# Changing an antibody Fv against a PemK/MazF family toxin

The target is a type II toxin-antitoxin system PemK/MazF family toxin: MYEAGSIVLIPFPFSDLSSSKRRPVLMLTTADARNDFIAMPLTSKPQPSPSLALTAGPLPEGGHLPLASWIKTDTAFSLSTTQVIKTLGRISEENRIYCVQQFCRYLRQGR

The starting Fv, numbered sequentially along each chain: VH: EVQLVQSGAEVKKPGASVKVSCKASGYRFRRPSIHWVRQAPGQGLEWMGRISRSSGRANYAQKFQGRVTMTRDTSISTAYMELSRLRSDDTAVYYCARLASWYWGQGTLVTVSS VL: QSVLTQPPSVSEAPRQRVTISCSGSSSNFGRMIDHWYQQLPGKAPKLLIYYDGDWQAGVSDRFSGSKSGTSASLAISGLQSEDEADYYCAAPGSNGIDYVFGGGTKLTVL

Computed backbone of the complex, before any changes:
Amino acid sequence: MYEAGSIVLIPFPFSDLSSSKRRPVLMLTTADARNDFIAMPLTSKPQPSPSLALTAGPLPEGGHLPLASWIKTDTAFSLSTTQVIKTLGRISEENRIYCVQQFCRYLRQGR
Amino acid sequence: EVQLVQSGAEVKKPGASVKVSCKASGYRFRRPSIHWVRQAPGQGLEWMGRISRSSGRANYAQKFQGRVTMTRDTSISTAYMELSRLRSDDTAVYYCARLASWYWGQGTLVTVSS
Amino acid sequence: QSVLTQPPSVSEAPRQRVTISCSGSSSNFGRMIDHWYQQLPGKAPKLLIYYDGDWQAGVSDRFSGSKSGTSASLAISGLQSEDEADYYCAAPGSNGIDYVFGGGTKLTVL
């Protein structure tokens, strides 16, 4: 179920109201042997570069994105599959690769 | 090396269907979609749709919705495009491709004539 | 839907430089025009320039690209008769569900 390119909902761990908030993240990788994966956050607030915009509606590998969103391609972090509440859908492999490349470019620049 | 090899040219009558195959060979660790693009004589490139090799999901250009079906058989690394209810303006060269890459099929001429 | 607009034709003398423009009708992609294809007469299209972030990949130093906003251009320097071809800009659509080609530009080397 947890394939690379999936958009999944996780609990929002640093909110003052942390128990009730959920946030979508992009899985850049599938889970490893310890059930960990690398993710990028999504936001409904328009973002400047580096980012990838997604429109609301059907996703190319299945599922549905309820709101127009931006993947923040300057941000990556590790999560456990035990934190996944549900899967919303999955982006194309081409766009997953684009997100990885944008992150690598961002890191090379050092900004 | 990745190659995309397409089935041979076809001559069809109006109202018929055509099914073009596209066999991928070579390294498969990166599995982008296979796209289908056609080009009528003297015209530009026209995107028809895509098929995901991993999920089997397809997306079609609105112009072809209802007439085109794209499928794949992962056991033989082959994608298919079937276009039904052919008419003379469907005469074109049909390409399969991994867009944003160097890998295009050689093209398949489909001629629709009465 | 998004449309990529190219001039239908351009021409220039041998050894000169030519620029082919491409402009998008929508900035909602979050991505710029990413690809240029060359199609020689009777041949399948060939990826000529592919942008990946700030990096450009091409097949020859004579071919270069630039992009800004929803516009891009292809420049060909040192024009040769074998550069006579059709040139297409292209970009993925929203969510990567579809793909858009420009209308194509016929290059004639005078």

All structures and binding effects here are computed, not measured, and may be mistaken.

## Step 1

Q: VH Pro32 has no steady target contact, while VL Asp54 forms a salt bridge with target Arg105. What does VH Pro32Tyr + VL Asp54Phe do?

A: The pair is expected to reduce affinity, so the starting design remains the incumbent. No reliable pose emerges. Removing the salt bridge is a plausible cause, though VH Tyr32 may contribute.

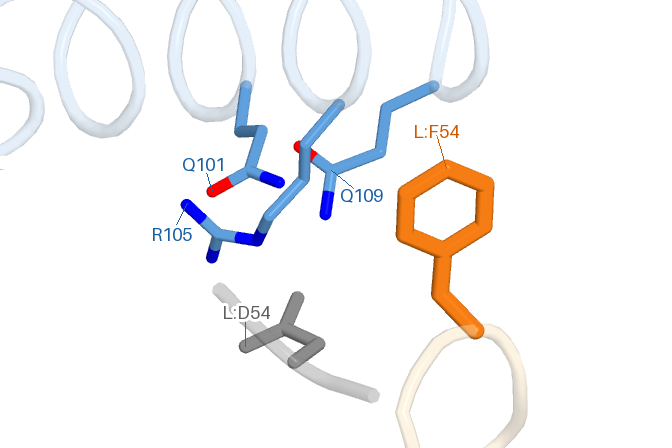
VL Asp54Phe (old side chain gray, new orange) with target Gln101, Arg105 and Gln109 (blue). The close-ups each come from a single predicted structure, whose polar contacts are dashed; the text follows the consensus of the predictions, so the two can differ.

## Step 2

Q: In CDR-H1, VH Arg30 just grazes target Ile97. How does VH Arg30Ser fare?

A: Predicted affinity is essentially unchanged, and the incumbent stays. The serine makes no lasting contact, while VL Tyr51 now rests against target Gln101. The arginine seems to contribute little here.

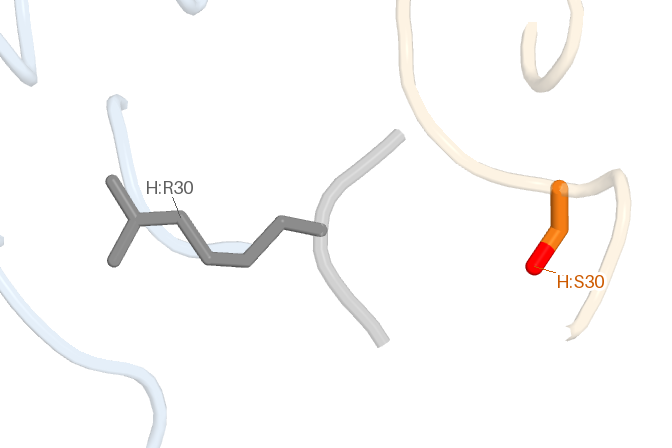
VH Arg30Ser, with no target residue close enough to draw.

## Step 3

Q: VH Ser33 brushes target Glu61 and Glu94. VL Arg31 lies against target Leu52 and Tyr98 and hydrogen-bonds to Asn95. What follows from VH Ser33Arg + VL Arg31Trp?

A: Affinity is expected to fall, and neither change is kept. The binding pose is uncertain, but either bulky replacement could crowd the interface.

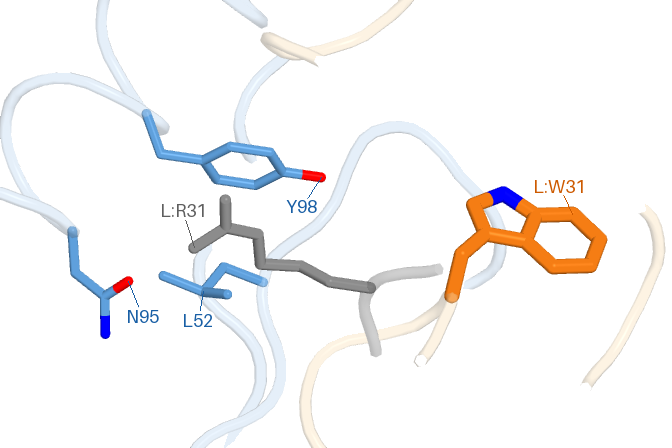
VL Arg31Trp with target Leu52, Asn95 and Tyr98.

## Step 4

Q: VL Ile33, in CDR-L1, has no steady partner on the target. What about VL Ile33Arg?

A: This change is expected to enhance affinity and joins the incumbent. The arginine packs against target Leu52 and Tyr98 and hydrogen-bonds to target Asn95, taking over the Leu52 and Asn95 contacts from VL Arg31. VH Arg30 also meets target Glu93. A long hydrogen-bond donor may reach this patch better from VL position 33.

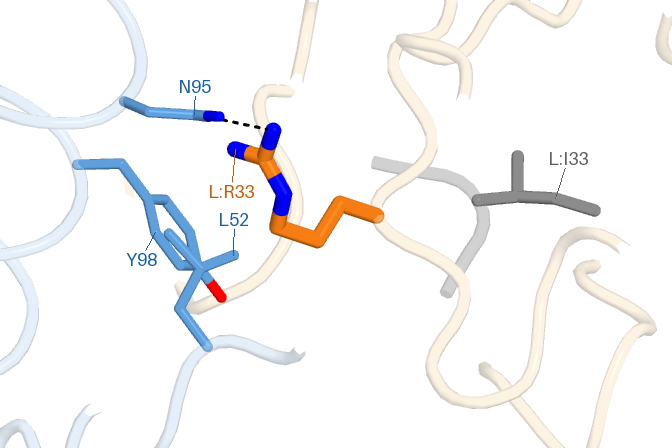
VL Ile33Arg with target Leu52, Asn95 and Tyr98.

## Step 5

Q: VH Ser33 now hydrogen-bonds to target Glu94. VL Asn95 touches target Leu54 and Leu59 and hydrogen-bonds to Thr55 and the Pro58 backbone. What does VH Ser33Ala + VL Asn95Tyr bring?

A: A large reduction in affinity is expected, and the incumbent stands. The variant cannot be placed reliably. Tyrosine probably cannot reproduce the compact asparagine's backbone bonds, but the lost serine hydroxyl may also matter.

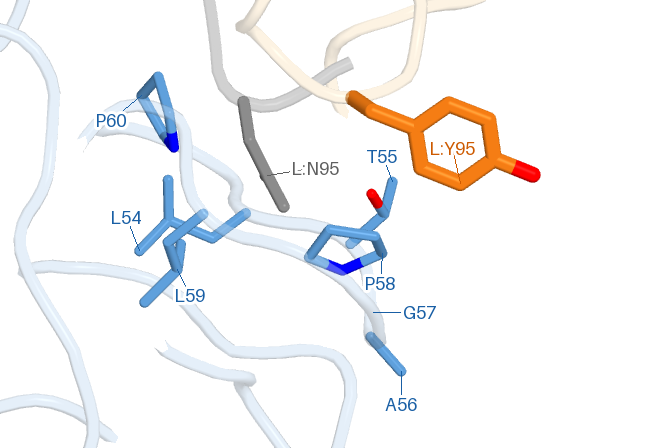
VL Asn95Tyr with the target stretch from Leu54 to Pro60.

## Step 6

Q: VH Arg50, in CDR-H2, forms a salt bridge with target Glu61. What happens with VH Arg50Pro?

A: It is expected to reduce affinity sharply and is dropped. There is no dependable pose, but proline removes the positive charge and could distort the start of the loop.

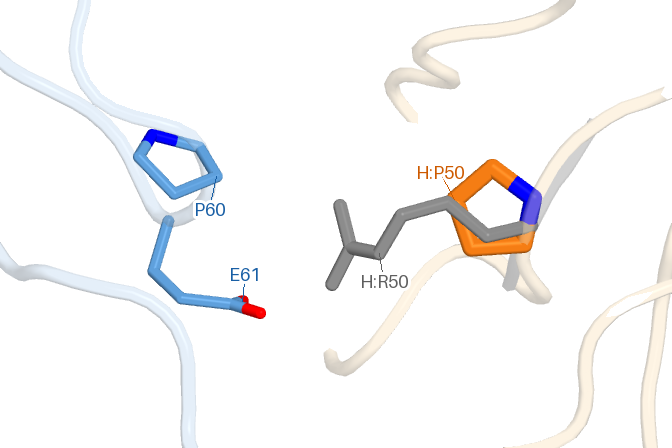
VH Arg50Pro with target Pro60 and Glu61.

## Step 7

Q: Neither VH Leu99 in CDR-H3 nor VL Asp34 in CDR-L1 steadily touches the target. How does VH Leu99Ser + VL Asp34Phe compare?

A: Enhanced affinity is expected, and both changes carry forward. VH Ser99 packs against target Glu94 and hydrogen-bonds to it, while VL Phe34 finds no steady contact. Pairing a hydroxyl with a carboxylate may explain the gain, though the phenylalanine could help indirectly.

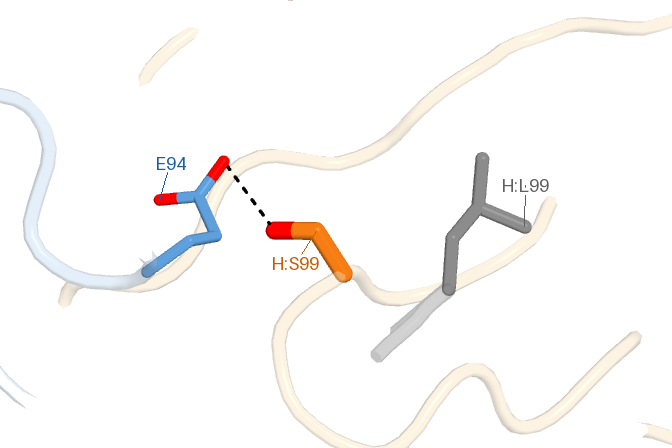
VH Leu99Ser with target Glu94.

## Step 8

Q: VL Met32 and VL Gly53 both lack lasting target contacts. What does VL Met32Ala + VL Gly53Asp do?

A: Affinity is expected to hold about level, so the incumbent stays. Neither new residue engages the target, which probably explains the indifference.

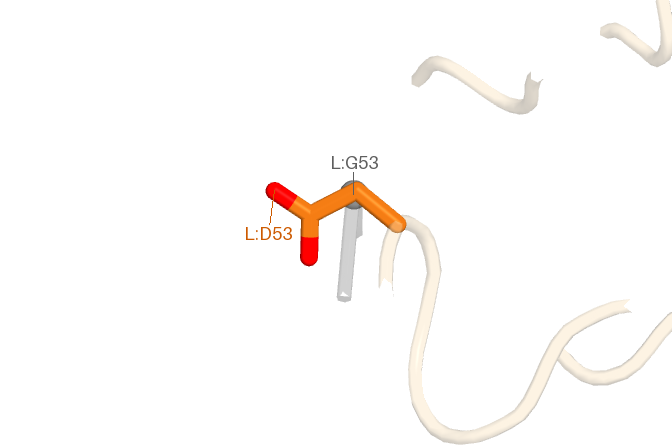
VL Gly53Asp, with no target residue near enough to show.

## Step 9

Q: VL Asp54, in CDR-L2, pairs with Arg105 on a target helix. What is the effect of VL Asp54Phe alone?

A: It is expected to reduce affinity greatly and is not kept. The ring lies against target Tyr98, Gln101 and Arg105, but the salt bridge is gone. VH Ser33 and VH Ser99 lose their hydrogen bonds to target Glu94, the former switching to Glu61. Extra packing apparently cannot replace these polar interactions.

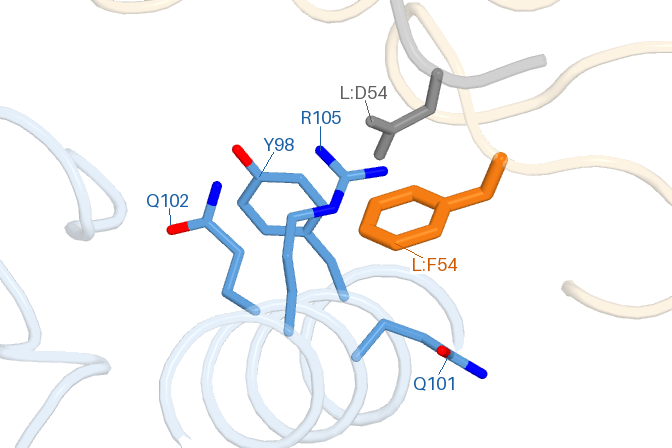
VL Asp54Phe with target Tyr98, Gln101, Gln102 and Arg105.

## Step 10

Q: With VL Met32 lacking a steady contact and VL Asp54 bridging to target Arg105, what comes of VL Met32Ala + VL Asp54Phe?

A: Reduced affinity is expected, and the incumbent remains. VL Phe54 touches target Arg105 without balancing its charge, the likely cost. The contacts do not establish why the drop is milder than in step 9.

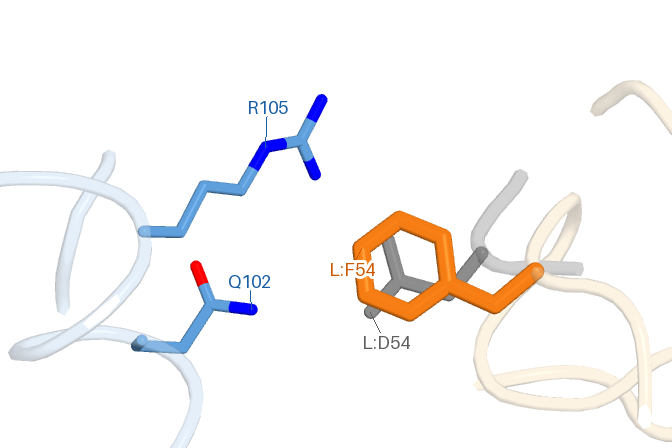
VL Asp54Phe with target Gln102 and Arg105.

## Step 11

Q: VH Arg57 lies along target Glu61 and Gly62. How does VH Arg57Ser fare?

A: The change is expected to reduce affinity and is set aside. Serine only skims target Pro60. VH Arg50 gains contacts with that proline, and VH Ser33 shifts from target Glu94 to Glu61. VH Ser55 loses its bond to target Glu61, and VH Ser99 its bond to Glu94. The long arginine may steady this network.

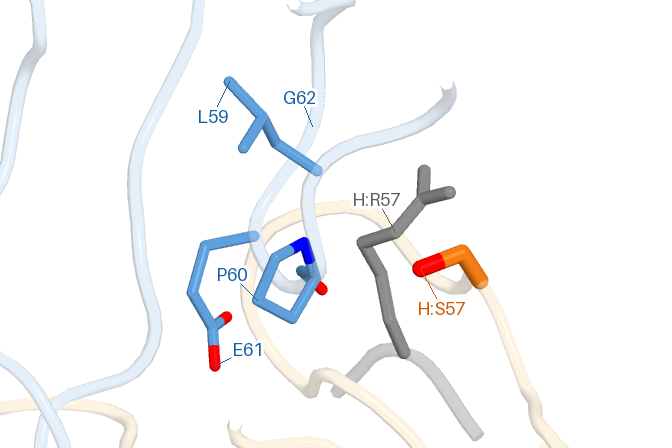
VH Arg57Ser with target Leu59, Pro60, Glu61 and Gly62.

## Step 12

Q: VH Ser54, in CDR-H2, hydrogen-bonds to target Arg90. What about VH Ser54Asn?

A: Predicted affinity falls, so the serine stays. Asparagine hardly contacts target Arg90, suggesting that the bond depends on the short hydroxyl's placement as well as its polarity.

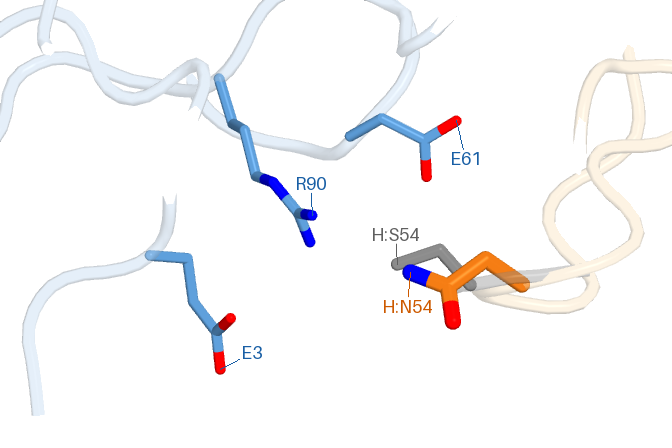
VH Ser54Asn with target Glu3, Glu61 and Arg90.

## Step 13

Q: VL Gly96, in CDR-L3, lightly touches target Asn95. What does VL Gly96Asp do?

A: No real shift in affinity is expected, and the incumbent is retained. The aspartate hydrogen-bonds to target Ser92 and packs against it and target Asn95. Repulsion from nearby target Glu94 may cancel those gains.

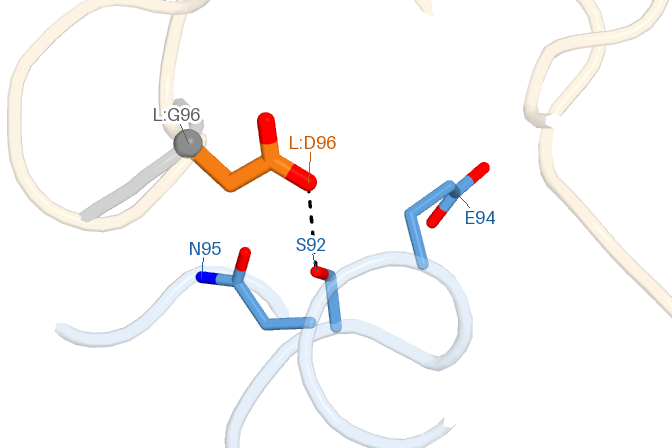
VL Gly96Asp with target Ser92, Glu94 and Asn95.

## Step 14

Q: VH Ser33 hydrogen-bonds to target Glu94, and VL Asp54 pairs with target Arg105. What follows from VH Ser33Thr + VL Asp54Phe?

A: The pair is expected to reduce affinity steeply and is discarded. VH Thr33 bonds to target Glu61 instead, VL Phe54 rests on target Gln101 and Arg105, and VL Tyr51 gains contacts with target Glu94. Given step 9, the phenylalanine could account for the loss by itself.

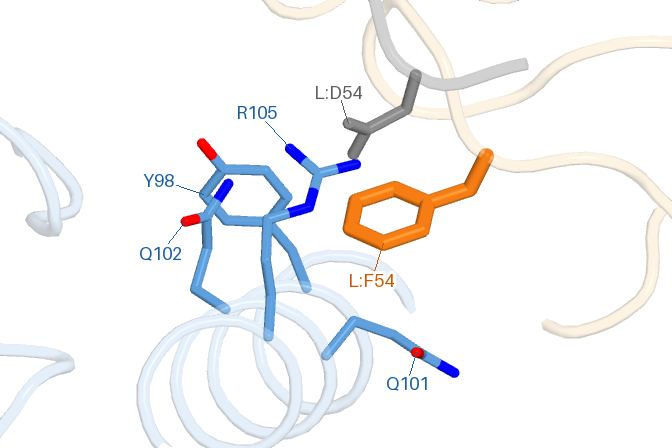
VL Asp54Phe beside target Tyr98, Gln101, Gln102 and Arg105.

## Step 15

Q: VH Ser99 hydrogen-bonds to target Glu94, while VL Arg33 bonds to target Asn95 and touches Tyr98. How does VH Ser99Phe + VL Arg33Ile compare?

A: Lower affinity is expected, leaving the incumbent in place. VH Phe99 merely brushes target Glu94, and VL Ile33 keeps only the packing against target Tyr98. Both nonpolar replacements give up a hydrogen bond, so either could be responsible.

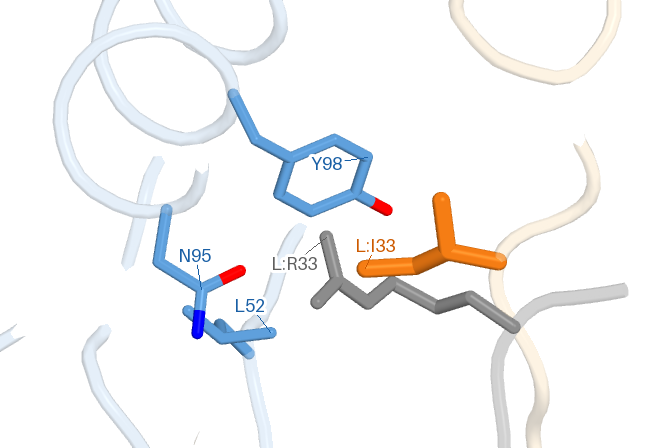
VL Arg33Ile with target Leu52, Asn95 and Tyr98.

## Step 16

Q: VH Ala100, in CDR-H3, makes glancing contact with target Glu94 and Ile97. What happens with VH Ala100Pro?

A: It is expected to enhance affinity and enters the incumbent. Proline packs against target Glu93, Glu94 and Ile97, and VH Arg50 gains a bond to the target Pro60 backbone. The ring may fill space and stiffen the loop, outweighing a lost bond from VH Ser33 to target Glu94 and the approach of VH Arg31 to like-charged target Arg96.

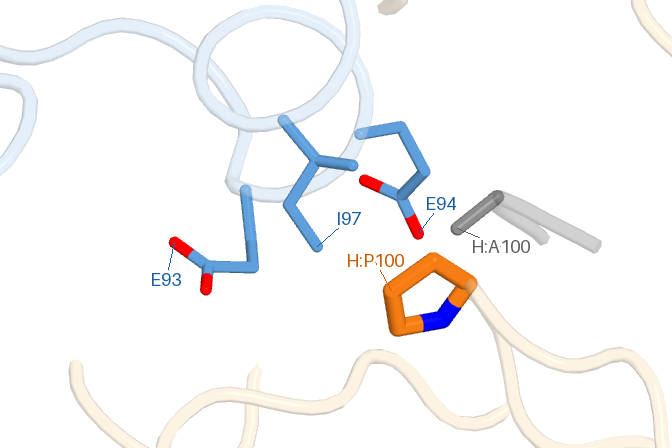
VH Ala100Pro with target Glu93, Glu94 and Ile97.

## Step 17

Q: VH Ser55 hydrogen-bonds to target Glu61, and VL Ile97 sits against target Pro58 and Pro60. What does VH Ser55Arg + VL Ile97Val bring?

A: Affinity is expected to drop substantially, and neither change is kept. No trustworthy pose is available. Arginine might crowd target Glu61, while the shorter valine might cover the prolines less well.

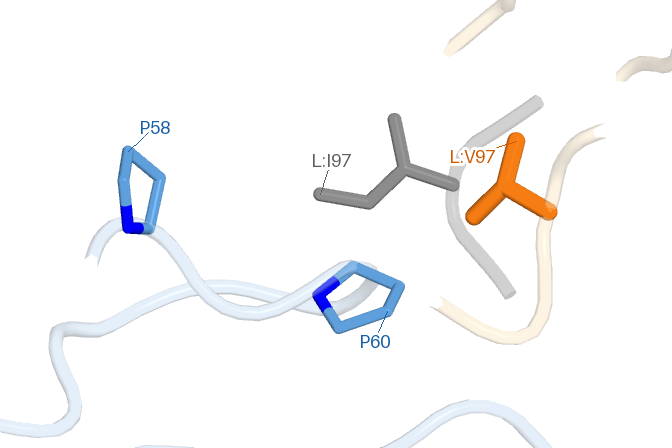
VL Ile97Val with target Pro58 and Pro60.

## Step 18

Q: VH Phe29 rests on target Ile97, and VL Ser94 grazes target Thr55. What comes of VH Phe29Asn + VL Ser94Val?

A: Together they are expected to enhance affinity, and both are kept. VH Asn29 packs against target Glu93 and hydrogen-bonds to it, VL Val94 packs against target Thr55, and VH Arg31 no longer lies near target Arg90. The new bond, closer packing and eased repulsion could each contribute.

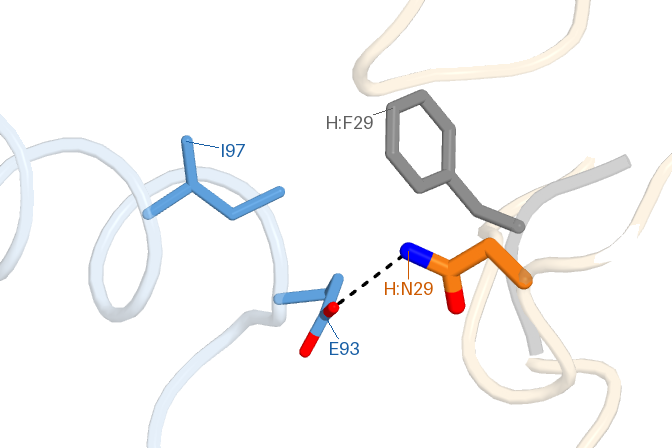
VH Phe29Asn with target Glu93 and Ile97.

## The final design and what the target favors

The best design carries VH Phe29Asn + VH Leu99Ser + VH Ala100Pro + VL Ile33Arg + VL Asp34Phe + VL Ser94Val. Its interface is modelled with confidence, and its predicted affinity is far above that of the start.

Its sequence: VH: EVQLVQSGAEVKKPGASVKVSCKASGYRNRRPSIHWVRQAPGQGLEWMGRISRSSGRANYAQKFQGRVTMTRDTSISTAYMELSRLRSDDTAVYYCARSPSWYWGQGTLVTVSS VL: QSVLTQPPSVSEAPRQRVTISCSGSSSNFGRMRFHWYQQLPGKAPKLLIYYDGDWQAGVSDRFSGSKSGTSASLAISGLQSEDEADYYCAAPGVNGIDYVFGGGTKLTVL

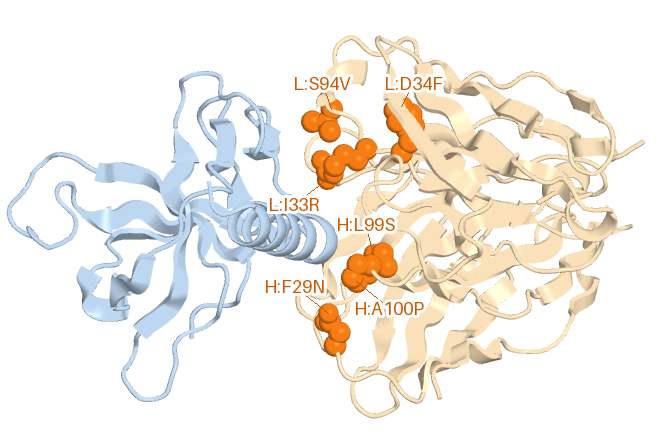
The final complex, with the target pale blue, the binder pale orange and side chains that differ from the start as orange spheres.

Around target Glu61, the predictions favor a positive charge at VH Arg50, small hydroxyls at VH Ser52 and VH Ser55, and the long side chain of VH Arg57, with VH Ser54 bonding to nearby target Arg90. The target loop from Thr55 to Pro60 suits a compact amide at VL Asn95, flanked by nonpolar VL Val94 and VL Ile97.

Along the target helix, they favor hydrogen-bond donors facing Glu93 and Glu94, such as VH Asn29, VH Arg31 and VH Trp102, with close packing from VH Pro100. Serine appears useful at VH position 99, although its bond is not among the final contacts. Further along, VL Arg33 suits target Asn95 and Tyr98, and acidic VL Asp54 suits target Arg105.

The predictions disfavor removing the charge at VH Arg50 or VL Asp54, shortening VH Arg57 and, less certainly, enlarging the small residues that make hydrogen bonds. Added contacts seem to offer little when they cost a salt bridge or place an acid beside target Glu94.